User: The target is an alpha/beta hydrolase fold-3 domain-containing protein from Mesangiospermae.

Target sequence: MSSTRDEEIVQEFPNFIRVYRDGRVERLAGTDTVPPSTNPETGVQSKDVVIDPETSLSARLYIPKTPNPHRKLPLLVYFYGGAFCVETAFSPSYHNYLNSLTSKANVVVVSVDYRRAPEHPLPIPYNDSWAAVKWVASHSTANGWYG

Starting binder sequence: MELIYKDGDFALYEDEDGELIVFIPFKSGHSMAFFKSDDETPEEVKERLEIARDEWRDFMRNNPEKREMAKAFLR

Reply: All structures and binding effects here are computational predictions, with no experimental measurements behind them.

User: The first step is E44D+I51L, in the binder's first helix. Glu44 salt-bridges target Arg71, and Ile51 rests against target Lys104 and Ala105. Is complex formation predicted to be favoured or disfavoured?

Reply: Disfavoured. Asp44 loses the salt bridge, probably being too short, and Leu51 keeps only Ala105. The binder's Ser37 and Asp39 also lose their hydrogen bonds. The starting design remains the incumbent.

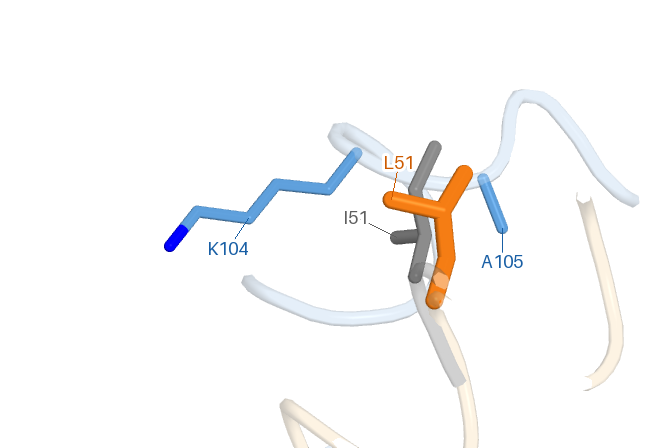
I51L beside target Lys104 and Ala105, with the old side chain gray, the new one orange and target residues blue. Only one of the repeated predictions is pictured each time, with dashes for its possible hydrogen bonds; the text follows the consensus of the predictions, so the two can differ.

User: In A33G+A72P, strand residue Ala33 pairs with target Val77, and Ala72, in the second helix, touches target Phe16. Does the modelled variant outperform the incumbent?

Reply: No, they perform alike, so the incumbent stays. Gly33 keeps the backbone hydrogen bond, which needs no side chain. Pro72 loses Phe16, suggesting that contact matters little.

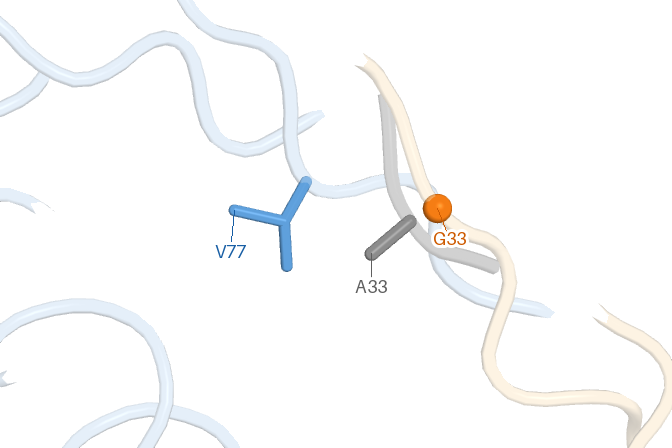
A33G beside target Val77.

User: M32W+A72P also changes strand residue Met32, which lies against target Leu76 and Tyr78. Is predicted binding worse?

Reply: Yes, it is worse. Trp32 keeps both partners, but binder His30 loses target Tyr78 and Tyr80. Since Pro72 was tolerated alongside Gly33, tryptophan's bulk is the likelier cause.

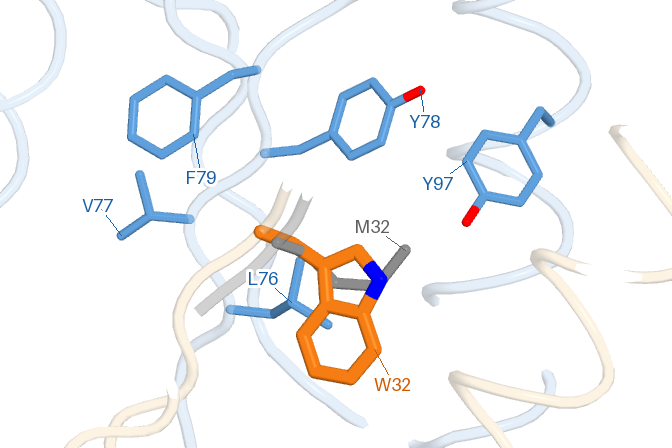
M32W among target Leu76, Tyr78 and Tyr97.

User: S37L+D39P alters a loop. Both original residues hydrogen-bond to target Lys72's backbone; Ser37 also touches Pro74, and Asp39 bonds to Arg71. Do the predictions favour or disfavour this complex?

Reply: They disfavour it. Leu37 retains only Pro74, and Pro39 has no lasting contact. Neither side chain can hydrogen-bond, which plausibly loosens the loop.

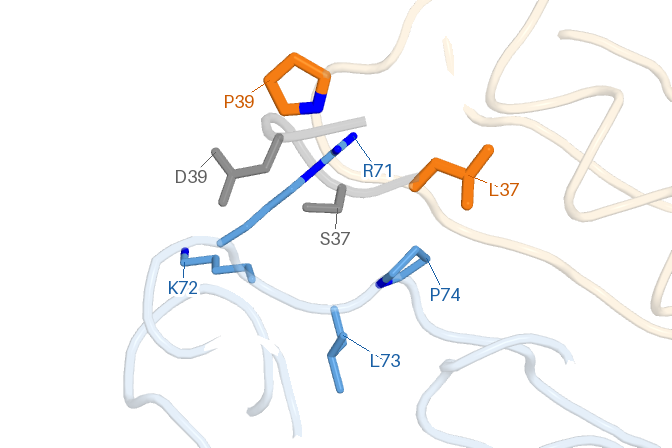
S37L+D39P beside target Arg71, Lys72 and Pro74.

User: S37W+I51D replaces that serine and the isoleucine beside target Lys104 and Ala105. Is it expected to outperform the incumbent?

Reply: No, it underperforms. Trp37 bonds to the backbone of target Lys72 and Leu73 and touches Pro74 and Ser140, but Asp51 loses Lys104. Placing a charge against Ala105 may outweigh those gains.

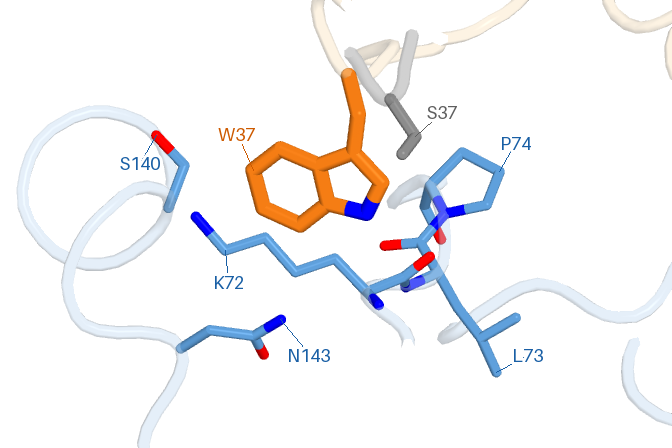
S37W beside target Lys72, Leu73, Pro74 and Ser140.

User: In A52L+F59W, both in the first helix, Ala52 grazes target Tyr97 and Leu101, while Phe59 sits against Ser93, Tyr94 and Tyr97. Is computed binding worse?

Reply: No, it is equivalent, and neither mutation is kept. Leu52 reaches target Leu76 and Leu101, and Trp59 keeps the phenylalanine's partners. Binder Glu55 loses its bond to target Ser100, perhaps offsetting the extra packing.

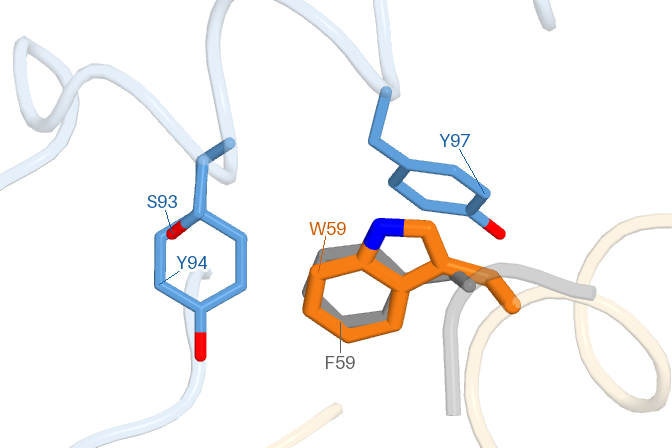
F59W beside target Ser93, Tyr94 and Tyr97.

User: In H30I+W56V, loop residue His30 contacts target Tyr78 and Tyr80, and helical Trp56 only brushes Tyr97. Is formation favoured or disfavoured in the model?

Reply: Strongly disfavoured, and no reliable binding arrangement emerges. Position 30 may need polarity, or Trp56 may support the binder's fold; the pair cannot separate these explanations.

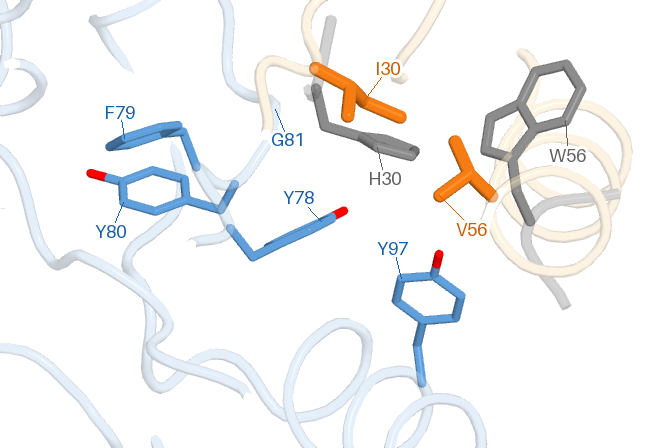
H30I+W56V with target Tyr78, Tyr80 and Tyr97.

User: M32F+E44I replaces the methionine on target Leu76 and Tyr78 and the glutamate paired with Arg71. Is it predicted to outperform the incumbent?

Reply: No, it underperforms. Phe32 adds target Tyr97, but Ile44 cannot form the salt bridge. As with Trp32, binder His30 leaves Tyr78 and Tyr80, hinting that rings at 32 displace it.

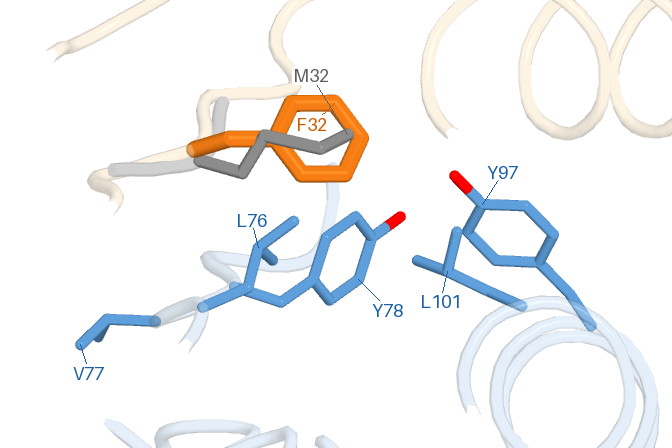
M32F among target Leu76, Tyr78 and Tyr97.

User: A33W+I51F changes the alanine paired with target Val77 and the isoleucine on Lys104 and Ala105. Is modelled binding worse?

Reply: Yes, it is worse. Trp33 adds target Phe79, Trp130 and Val133, and Phe51 keeps both partners. However, binder Ser37 and Asp39 lose their bonds to the target backbone, so the added bulk may shift the binder.

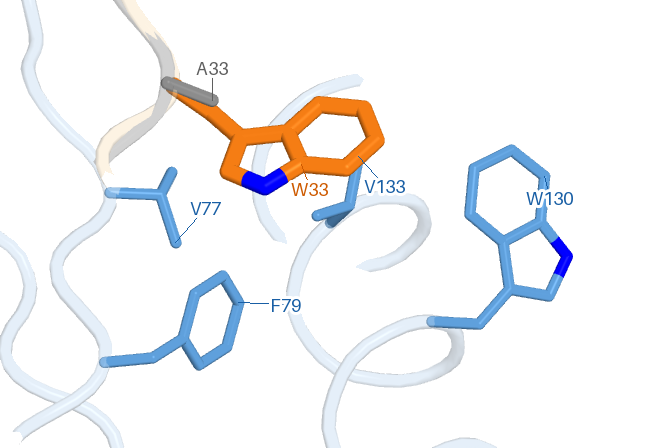
A33W beside target Val77, Phe79, Trp130 and Val133.

User: E55P+K66A touches both helices. Glu55 salt-bridges target Lys104, bonds to Ser100 and contacts Leu101; Lys66 salt-bridges target Glu87, bonds to Ser93 and contacts Tyr94. Is predicted formation favoured or disfavoured?

Reply: Heavily disfavoured, with the binder's placement left uncertain. Both charged side chains disappear, and proline probably disrupts the helix too.

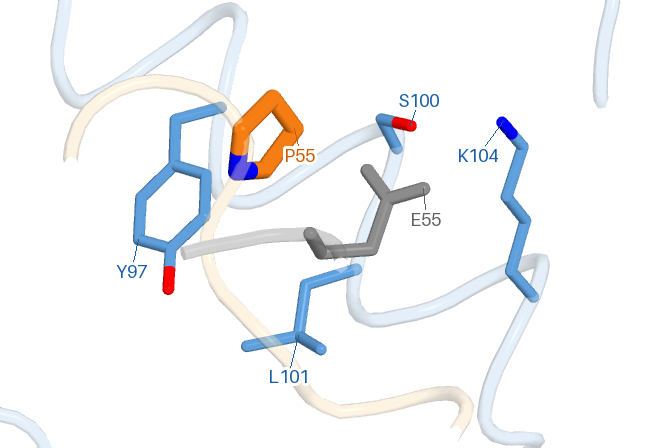
E55P, with the variant laid onto the earlier design's pose, beside target Ser100, Leu101 and Lys104.

User: In H30D+F35I, His30 lies against target Tyr78 and Tyr80. Strand residue Phe35 pairs with target Leu75 and nestles against Val77, Val133, Val136 and Ala137. Does the computed variant outperform the incumbent?

Reply: Yes, it outperforms and becomes the incumbent. Asp30 hydrogen-bonds to target Tyr78, Tyr94 and the Gly81 backbone. Ile35 keeps the strand pairing but sheds the packing, and binder Asp39 loses its hydrogen bonds. A carboxylate suits tyrosine hydroxyls and may explain the gain, though neither mutation appears alone.

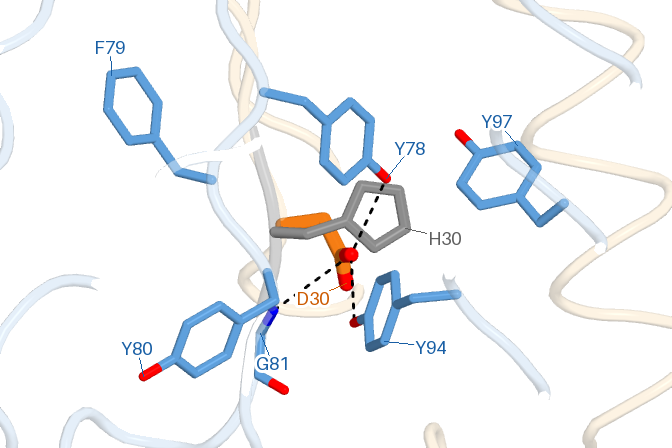
H30D among target Tyr78, Tyr80, Gly81 and Tyr94.

User: In S31D+D38H, strand residue Ser31 pairs with target Phe79, while loop residue Asp38 has no regular partner. Is expected binding worse than the new incumbent's?

Reply: Yes, it is worse. Asp31 keeps the pairing and leans on Phe79, His38 stays unengaged, and binder Asp30 loses packing against target Tyr80 and Tyr94. A second negative charge, beside a nonpolar ring, may be unwelcome.

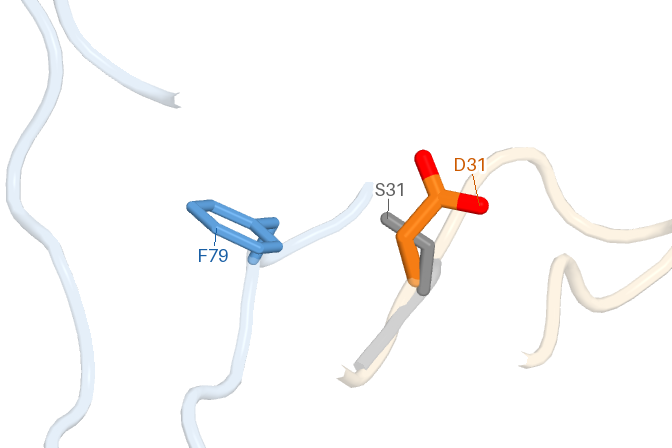
S31D beside target Phe79.

User: G29P+E40D changes two loops. Gly29 skims target Tyr80 and Gly81, and Glu40 touches Pro74. Is modelled formation favoured or disfavoured?

Reply: Favoured, making this the incumbent. Pro29 settles against target Gly81 and Ala83, and Asp40 salt-bridges Arg71, although binder Asp30 gives up its bonds to Gly81 and Tyr94. A stiffer loop, the new charge pair or both could be responsible.

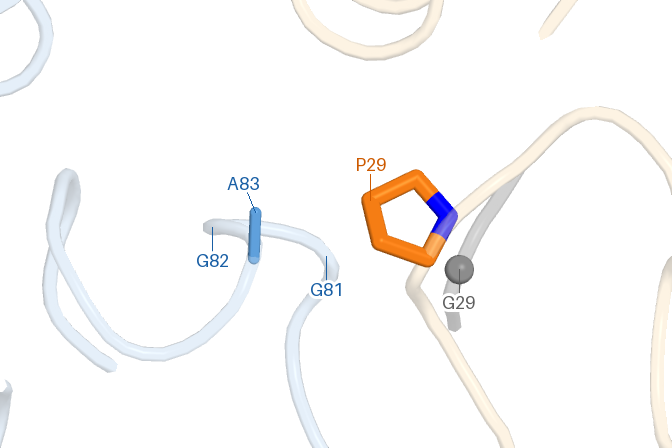
G29P beside target Gly81, Gly82 and Ala83.

User: In F34L+R53I, strand residue Phe34 now touches target Pro74, while helical Arg53 has no stable target contact. Should this outperform the incumbent, by prediction?

Reply: No, it underperforms badly. Leu34 keeps Pro74 and adds Leu76, Ile53 remains unengaged, and binder Ser37 slips off target Leu73 and Pro74. The contacts do not explain so large a drop.

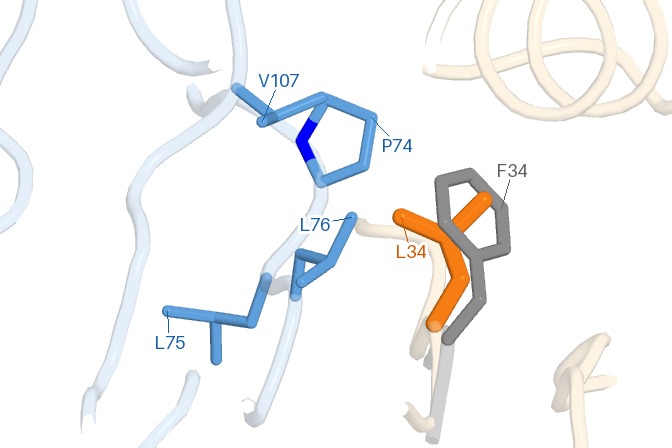
F34L beside target Pro74 and Leu76.

User: M32S+W56H replaces the methionine on target Leu76 and Tyr78 and the tryptophan at the edge of Tyr97. Is predicted binding worse?

Reply: Yes, it is worse. His56 meets Tyr97, but Ser32 loses Tyr78, and binder Pro29 and Asp30 lose some packing. With the aromatic variants, this suggests position 32 suits a medium-sized, flexible, nonpolar side chain.

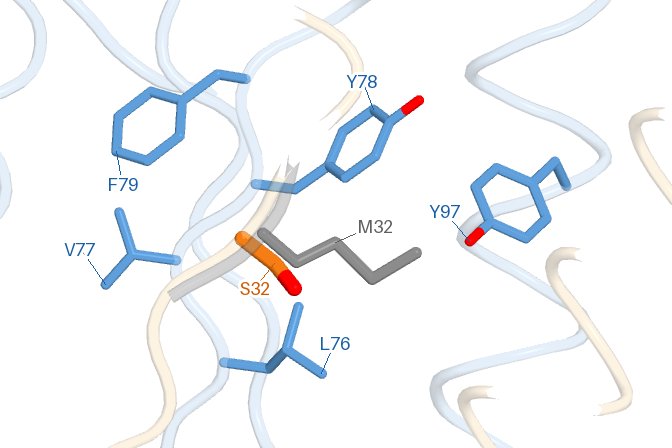
M32S among target Leu76, Tyr78 and Tyr97.

User: In E19K+A72R, loop residue Glu19 has no consistent target partner, and Ala72 touches target Phe16. Is computed formation favoured or disfavoured?

Reply: Neither; it is essentially unaffected, and the incumbent stays. Lys19 finds no partner, while Arg72 keeps Phe16 and bonds to target Pro14's backbone. Position 72 appears tolerant.

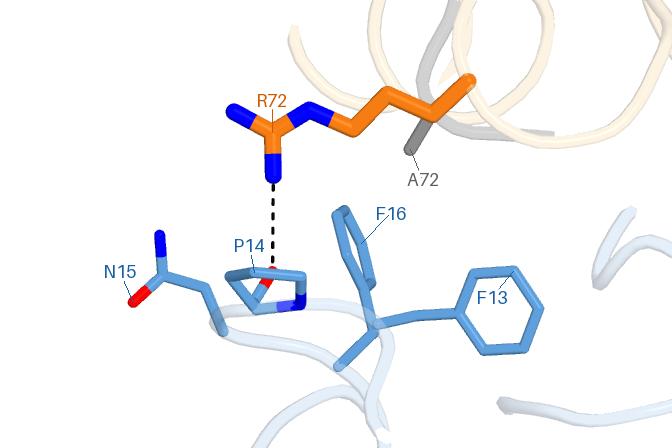
A72R beside target Pro14 and Phe16.

User: Which design is best overall?

Reply: The one carrying G29P+H30D+F35I+E40D. Its predicted binding is far better than the starting design's, and its interface is modelled with confidence.

Final binder sequence: MELIYKDGDFALYEDEDGELIVFIPFKSPDSMAFIKSDDDTPEEVKERLEIARDEWRDFMRNNPEKREMAKAFLR

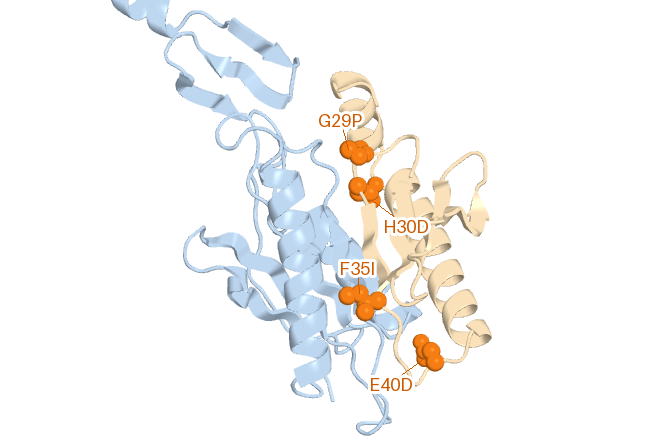
The final complex, with the target pale blue, the binder pale orange and side chains differing from the start as orange spheres.

User: What does this target want from a binder?

Reply: The predictions favour a strand whose positions 31, 33 and 35 pair with the backbone of target Phe79, Val77 and Leu75, with methionine at 32 and phenylalanine at 34. Just before it, they favour Pro29 against target Gly81 and Ala83, and Asp30 bonding to target Tyr78. After it, they favour polar Ser37 and Asp39 at target Lys72's backbone, with acidic residues at 40 and 44 facing Arg71.

In the helices, the favoured design pairs binder Glu55 with target Lys104, and binder Lys66 with target Glu87. Nonpolar side chains supply the packing: Ile51 on target Lys104 and Ala105, an aromatic at 59 on Tyr94 and Tyr97, and Met69 and Phe73 around Phe16.

Mutations come in pairs, so individual blame is tentative. Still, the predictions argue against rings or serine at 32, aspartate at 31, tryptophan at 33, proline at 55, removing the helical salt bridges, and replacing Phe34, Ile51 or Trp56. Extra contacts alone do not ensure better predicted binding, especially when neighbouring ones are lost.